Reading a nanobody interface with a peptidase A2 domain-containing protein

The target is a peptidase A2 domain-containing protein from the fungal order Pleosporales, and the sequence used here may be just one domain of it.

Target sequence: MDTLPSPFSIEVNGKPIAKIGDGESTKTQAKVDSGSDAAVFELKNGRLGCGGWMLGRNLTEDRSMLPKKVLWFKMAEEQERTIQPVTAEKDGDSYVLMFGGKRLIEEDGDVLASLFDDELPIVIVKMK

The binder is a 126-residue nanobody.

Starting sequence: QVQLVESGGGLVQAGGSLRLSCAASGRIYLLEETGWFRQAQGKEREFVATIKLSSGRTYYTNSVKGRFTISRDDATNTVYLQMNSLKPEDTAIYYCAALDDDDDDDDDGVYGKLYWGQGTQVTVSS

The predicted pose of the binder on its target:
Amino acid sequence: MDTLPSPFSIEVNGKPIAKIGDGESTKTQAKVDSGSDAAVFELKNGRLGCGGWMLGRNLTEDRSMLPKKVLWFKMAEEQERTIQPVTAEKDGDSYVLMFGGKRLIEEDGDVLASLFDDELPIVIVKMK
Amino acid sequence: QVQLVESGGGLVQAGGSLRLSCAASGRIYLLEETGWFRQAQGKEREFVATIKLSSGRTYYTNSVKGRFTISRDDATNTVYLQMNSLKPEDTAIYYCAALDDDDDDDDDGVYGKLYWGQGTQVTVSS
Repeated sequence: MDTLPSPFSIEVNGKPIAKIGDGESTKTQAKVDSGSDAAVFELKNGRLGCGGWMLGRNLTEDRSMLPKKVLWFKMAEEQERTIQPVTAEKDGDSYVLMFGGKRLIEEDGDVLASLFDDELPIVIVKMK
Repeated sequence: QVQLVESGGGLVQAGGSLRLSCAASGRIYLLEETGWFRQAQGKEREFVATIKLSSGRTYYTNSVKGRFTISRDDATNTVYLQMNSLKPEDTAIYYCAALDDDDDDDDDGVYGKLYWGQGTQVTVSS
């Protein structure tokens, strides 16, 4: 599904994805950080939004086996079609998010998408 | 146009160490990245580690972090997987895999086309 019914936050290994700061540039690396306010997202038509920002993977990425960056896109400066869609699948009482068809991981505070299935971190979608 | 040859597999006791080698030949100047996958009997092939050849950046699957180290010898165009603190669960056929930077419109799938070696057996006994 490409739309969820209400706002939510996202935790990766018990750490929330932090709000993007007002002064940050477009294509800033998304972070998890327990010491910051959690971002509150809405998913509509494959677009994962938070205020004037979208979270996602760039359409054009390096060809690599490495995990892919999950970035903040400032919508005043970006076109939505250059951002890969985000989808959700219902999983019991919660959801599994897919970033360009891939699951989230965390590495040293960075939010990334893993190209290969492996020991994936616990990702929690907290509906508001 | 690229051939990959793994070596260094064998039988080792749990807690031991082994170093795998992946020697590349042919049009090796096209290679951007080299990594390792493994396949245990009755399981799907799984990712182990990769190294991006231009930057030296590495990535490891969680089950091997802290125990395995991938590296490259620029002089010999050989990629190594140093495997320490081996466990019986590490028993598998290990495959070297490489990604070239050749852009081809008929590449499909999530990642694109990889070149594969024939594999080398690693057996870790209790």

The site on the target centres on a loop, D62 to P67, where charged and polar residues lead into the nonpolar M65, L66 and P67. It also includes I105 and E107, in strand, and a second loop bearing the hydrophobic L115 and F116 and the acidic D118 and E119. Numbering runs sequentially along each chain and follows no antibody scheme. All structures and binding effects described here are inferred by computation, and none has been observed experimentally.

At the start, the binder's CDR1 residue E33 hydrogen-bonds to target S64 and the backbone of M65. In CDR2, T50, R57 and Y59 cover target M65 to P67, I105 and E107. CDR3 gathers around target R63 and reaches F116, which framework residues F37 and F47 also touch. Each step alters the best design so far, the incumbent, and is judged against it.

Step 1 makes Y111L, in CDR3, and the modelled interface improves. Tyrosine and leucine both pack against target F116, so the contacts alone do not explain the gain. A smaller, purely nonpolar side chain may settle more easily against that ring. This variant becomes the incumbent.

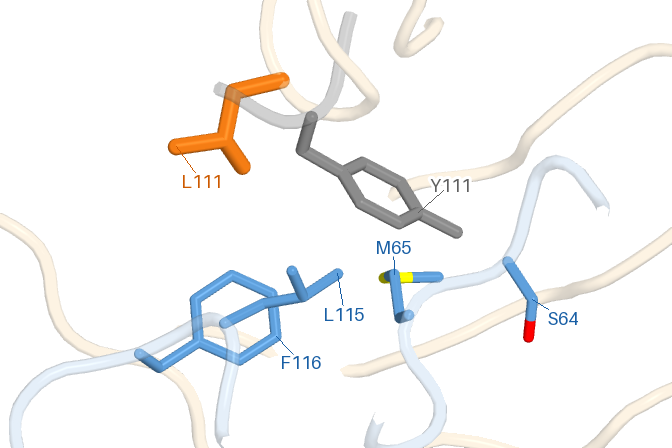
Y111L beside target L115 and F116, with the old side chain gray, the new one orange and target residues blue. Dashes in these pictures mark polar contacts in a single prediction; the discussion ignores those that don't recur across predictions.

Step 2, L99A, is expected to hurt badly. In the incumbent, this CDR3 leucine lies against target R63, S64 and M65; with alanine, the binder cannot be placed reliably. A methyl group probably leaves too much of that loop uncovered. L99 stays.

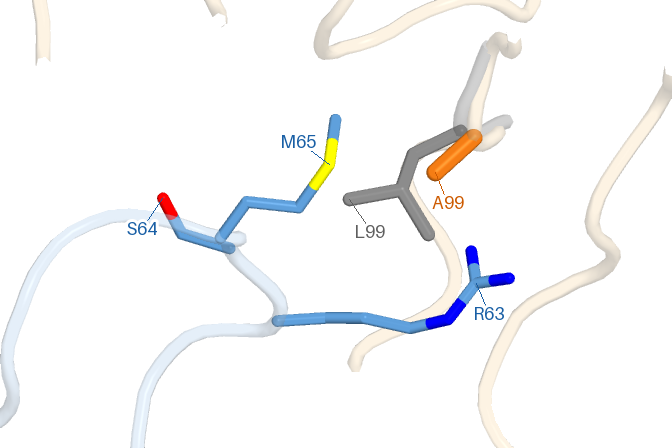
L99A near target R63, S64 and M65, with the variant laid onto the earlier design's pose.

Step 3 combines T50G/R57Q/L99N and ranks far lower. The original binder residues touch target M65, L66 and the R63 to M65 stretch, respectively, and the variant has no dependable binding geometry. Losing leucine may be enough, given step 2, but these substitutions cannot be separated.

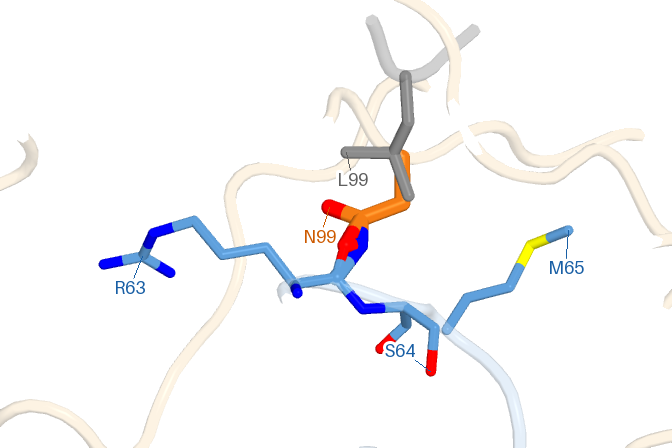
L99N with target R63, S64 and M65.

Step 4 brings E33D/Y59W/V110I, which is predicted to be beneficial. The shorter D33 still touches target S64 but gives up the glutamate's hydrogen bonds. W59 spreads across target P67, I105 and E107, where the incumbent's tyrosine covers P67 and I105, while I110 in CDR3 only grazes the target. Binder F47 gains a backbone hydrogen bond to target D118, although CDR3 loses some of its hold on R63 and M65. No single substitution can claim this trade, and all three are carried forward.

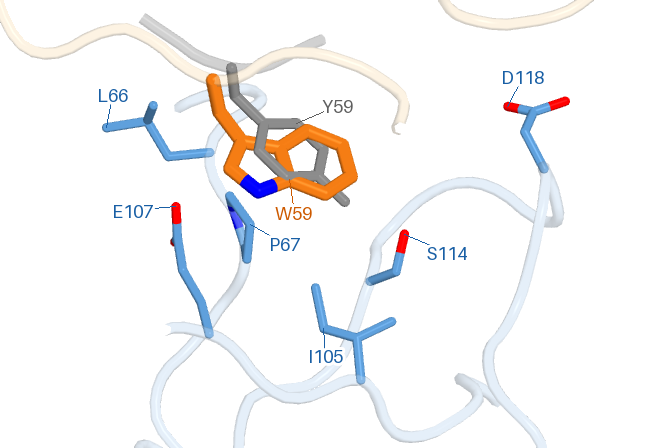
Y59W with target L66, P67, I105 and E107.

Step 5, G56D/W59Y/I110T, is predicted to be neutral. Position 56 in CDR2 makes no lasting target contact with either residue, and T110 loses the faint contacts of isoleucine. Tyrosine here covers target P67, I105 and E107 just as tryptophan does, suggesting that either ring can serve. The incumbent is unchanged.

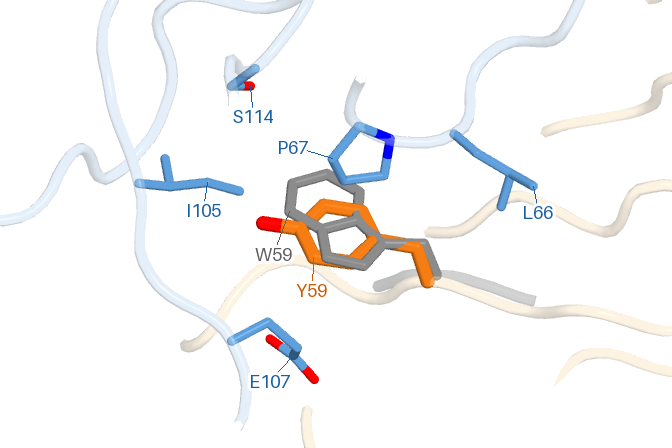
W59Y with target P67, I105 and E107.

With D33W/K52M/A98G in step 6, the modelled interface deteriorates sharply. In the incumbent, D33 touches target S64, CDR2 residue K52 pairs with D62 and leans on L66, and A98 brushes M65. The variant finds no convincing arrangement. Added bulk and a lost salt bridge are both plausible causes.

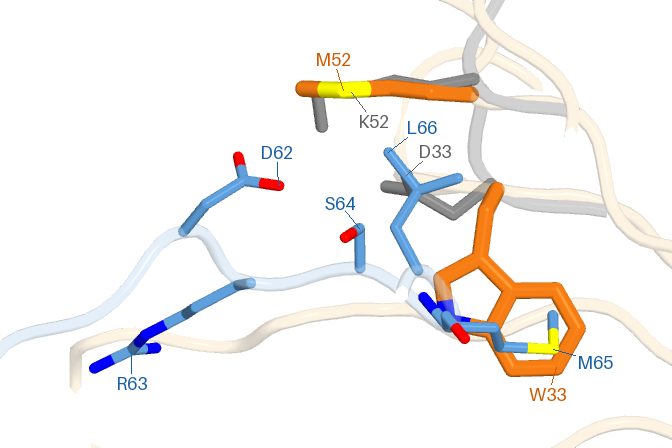
D33W and K52M near target D62, S64 and L66, with the variant superposed on the earlier design's pose.

Step 7 tries D33Q/L111Y and ranks much lower. The binder positions that meet target S64 and F116 both change, and its placement becomes uncertain. Tyrosine at 111 is compatible with a pose in the starting design, so suspicion falls on the neutral glutamine or the combination, without settling the matter.

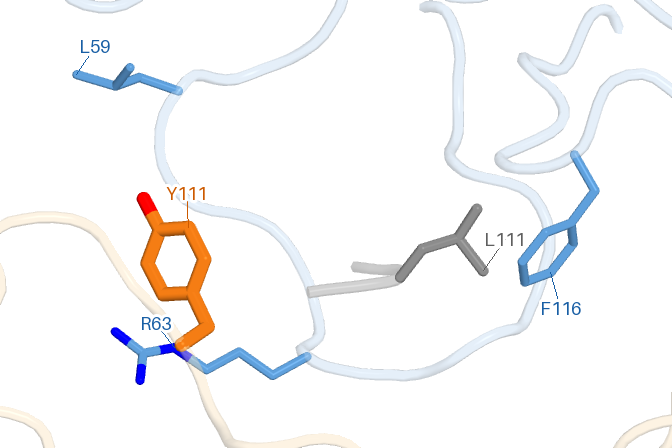
L111Y near target R63 and F116, with the variant overlaid on the earlier design's pose.

L99S/L111Y/L114I, in step 8, is predicted to be strongly deleterious. These CDR3 leucines pack on target R63 and S64, on F116, and on M65, respectively. No trustworthy complex emerges once they are replaced. A small residue at 99 recalls step 2, though the other substitutions may contribute.

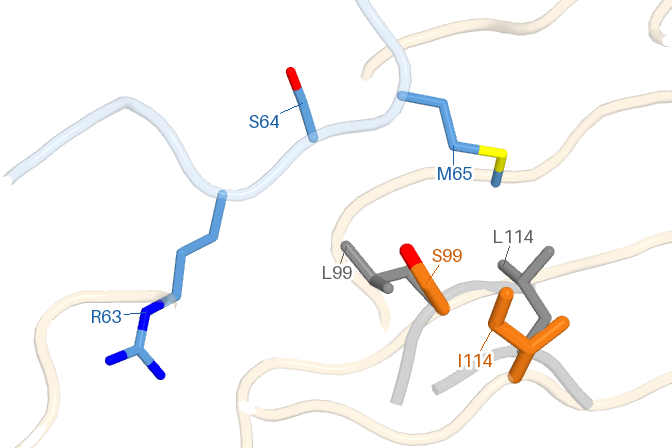
L99S and L114I near target R63, S64 and M65, with the variant laid onto the earlier design's pose.

Step 9 makes W59I alone, which is expected to hurt greatly. The ring spanning target P67, I105 and E107 is gone, and the model no longer settles on a pose. Isoleucine is hydrophobic too, so this surface probably needs the reach and flat face that tryptophan and tyrosine share.

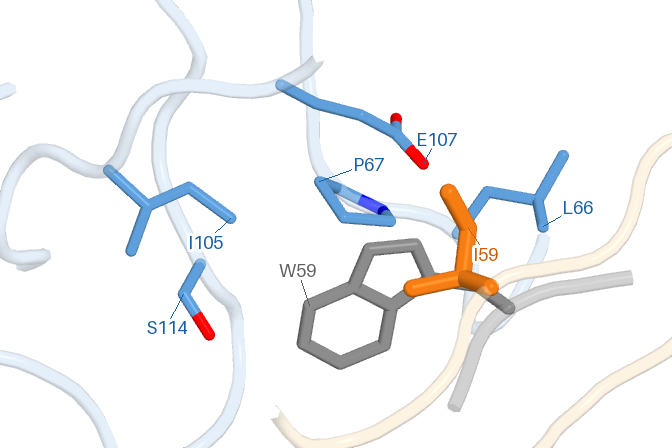
W59I with target P67, I105 and E107.

Step 10, L99F, ranks far below the incumbent. Phenylalanine keeps leucine's contacts with target R63 and S64 and adds D62, but the binder shifts. Binder D33 leaves target S64, F47 loses its hydrogen bond to D118, and binder E32 comes close to the like-charged D62. With alanine also disfavored, position 99 appears to need a particular size and shape.

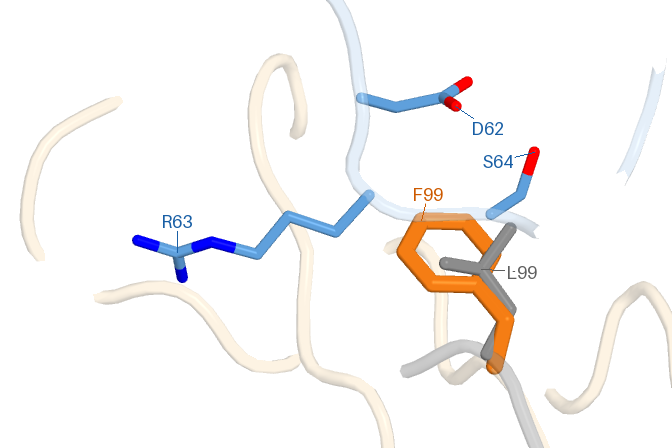
L99F with target D62, R63 and S64, the old binder laid onto the new pose.

In step 11, T50P is predicted to be deleterious. Proline touches target M65 and L66 as threonine does. Binder D33 gains contact with M65, including a hydrogen bond to its backbone, while K52 slips off L66. Proline lacks a backbone NH and restricts the chain, so it may distort the base of CDR2.

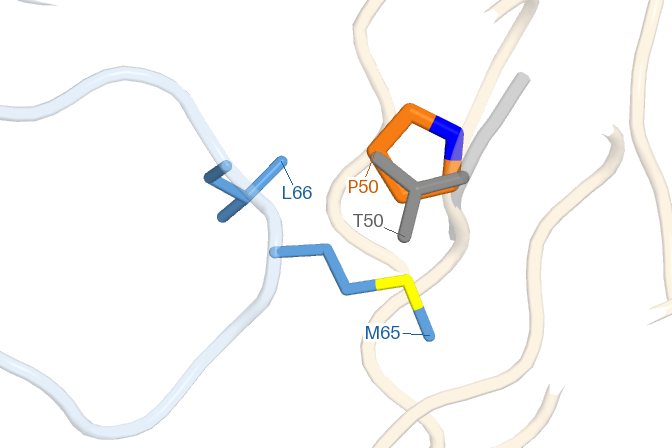
T50P with target M65 and L66.

Step 12 introduces R57W, and the modelled interface deteriorates. Both side chains rest on target L66, and binder D33 again gains its bond to the M65 backbone, so the contacts give no clear reason. A flexible, positive side chain may be better suited to a site with acidic residues such as D62 and E107.

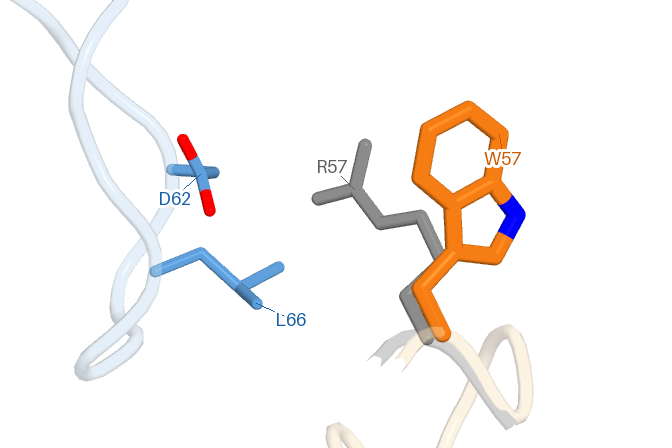
R57W with target D62 and L66.

Step 13, W59Y/I110L/L114F, ranks about level with the incumbent. Y59 preserves the contacts with target P67, I105 and E107, L110 packs more fully on L115, and F114 takes over leucine's contact with M65. These positions seem to tolerate such swaps, at least together, but none is kept.

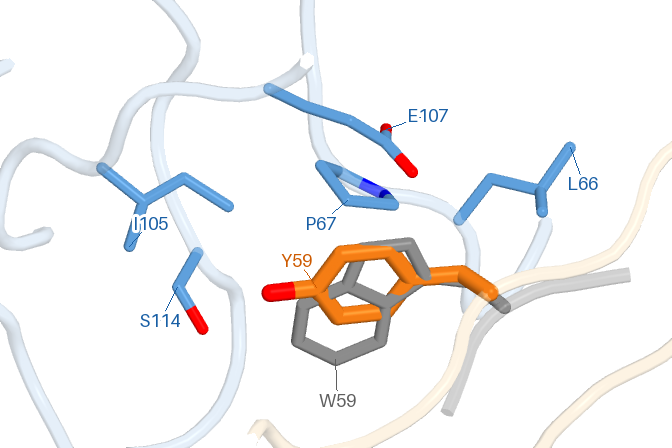
W59Y beside target L66, P67, I105 and E107.

T34Y/W59K/L99Y follows in step 14 and is expected to hurt severely. Binder T34, in CDR1, only skims target M65, whereas W59 and L99 cover the P67 patch and the R63 to S64 stretch. The variant's position is unresolved. Removing the ring at 59 and adding one at 99 each echo an earlier loss, so either could be responsible.

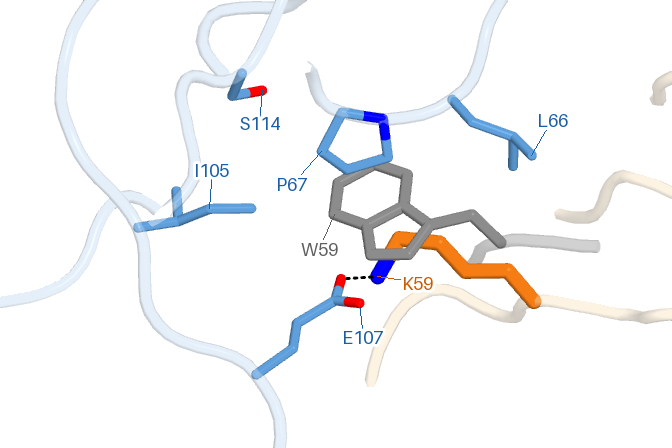
W59K with target P67, I105 and E107.

Step 15 pairs R57K/W59Y and is expected to help. Lysine packs on target L66 as arginine does, and tyrosine retains P67, I105 and E107, leaving the gain unexplained by contacts. W59Y also appears in the neutral steps 5 and 13, which hints at a role for lysine, but R57K is never tested alone. The pair enters the incumbent.

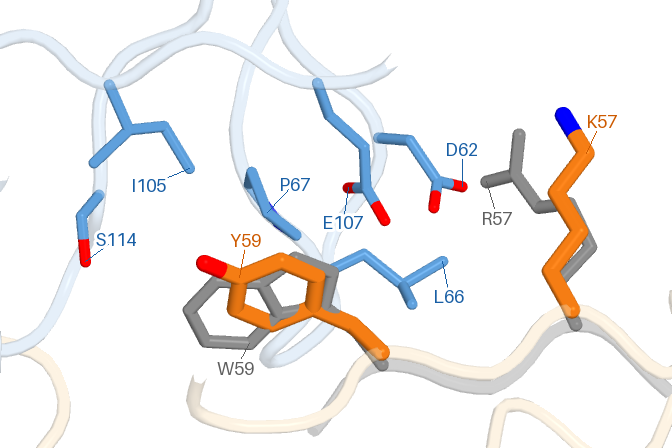
R57K and W59Y with target D62, L66, P67, I105 and E107.

Step 16 makes D33A, and the design ranks much lower. Aspartate sits against target S64, but alanine meets L66 in a different pose altogether. Since glutamate and aspartate both support the original arrangement, an acidic side chain here may help keep the binder in register with the loop.

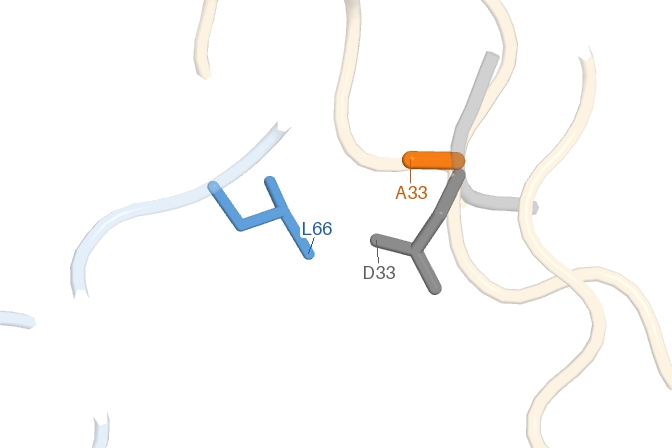
D33A with target L66, the old binder laid onto the new pose.

For Y59P/L111D, in step 17, the modelled interface deteriorates drastically. The variant removes the ring over target P67, I105 and E107 and puts a charge where leucine meets F116. No credible pose remains. Either change could disrupt nonpolar packing, and their shares are unknown.

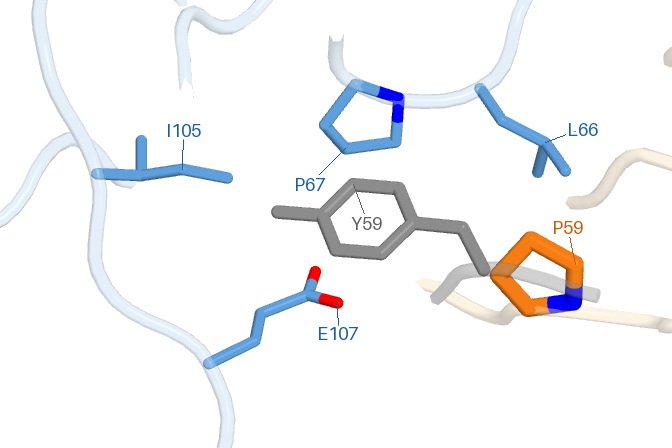
Y59P with target P67, I105 and E107.

Step 18, K52I/D101A, is predicted to be deleterious. K52 forms a salt bridge with target D62, hydrogen-bonds to the R63 backbone and packs on L66; isoleucine keeps only L66. Binder T50 and Y59 also lose target L66 and I105, respectively, while D33 gains M65. Position 101 in CDR3 hardly reaches target R63 with either residue, so the lysine is the likelier cause, though it is not isolated.

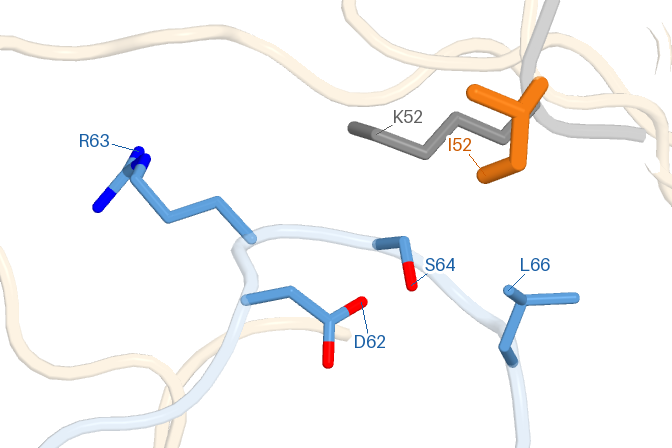
K52I with target D62, R63 and L66.

The best design overall is the incumbent from step 15. It carries E33D/R57K/V110I/Y111L, with position 59 back at tyrosine. It ranks far higher than the start, and its interface is predicted with confidence.

Final sequence: QVQLVESGGGLVQAGGSLRLSCAASGRIYLLEDTGWFRQAQGKEREFVATIKLSSGKTYYTNSVKGRFTISRDDATNTVYLQMNSLKPEDTAIYYCAALDDDDDDDDDGILGKLYWGQGTQVTVSS

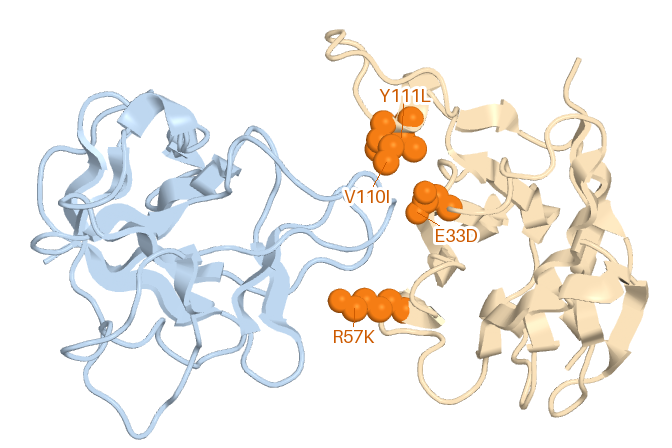
The final complex, with the target pale blue, the binder pale orange and side chains that differ from the start as orange spheres.

The predictions favor a binder that fits closely around the target's D62 to P67 loop. They call for leucine at binder position 99, against target R63, S64 and M65, and an acidic residue at 33, beside S64. Target P67, I105 and E107 are best covered by tyrosine or tryptophan at 59. Threonine at 50 is preferred to proline, and a positive side chain at 57 to tryptophan. Lysine at 52 is worth keeping for target D62, though the evidence is less direct.

Around this core, the best model places binder L111 and F47 on target F116, F37 on both F116 and M65, L114 on M65 and I110 on L115. Binder D103 pairs with target R63, binder K65 pairs with target E107, and framework residues 61 to 63 hydrogen-bond to target E119. Binder E46 remains near the like-charged D118 and E119, a possible repulsion that no step tests.

The predictions argue most clearly against shrinking or enlarging L99, removing the ring at 59 and trimming D33 to alanine. They also discourage chasing an extra contact for its own sake: the hydrogen bond from binder D33 to the target's M65 backbone appears in several variants that rank no higher than their incumbent.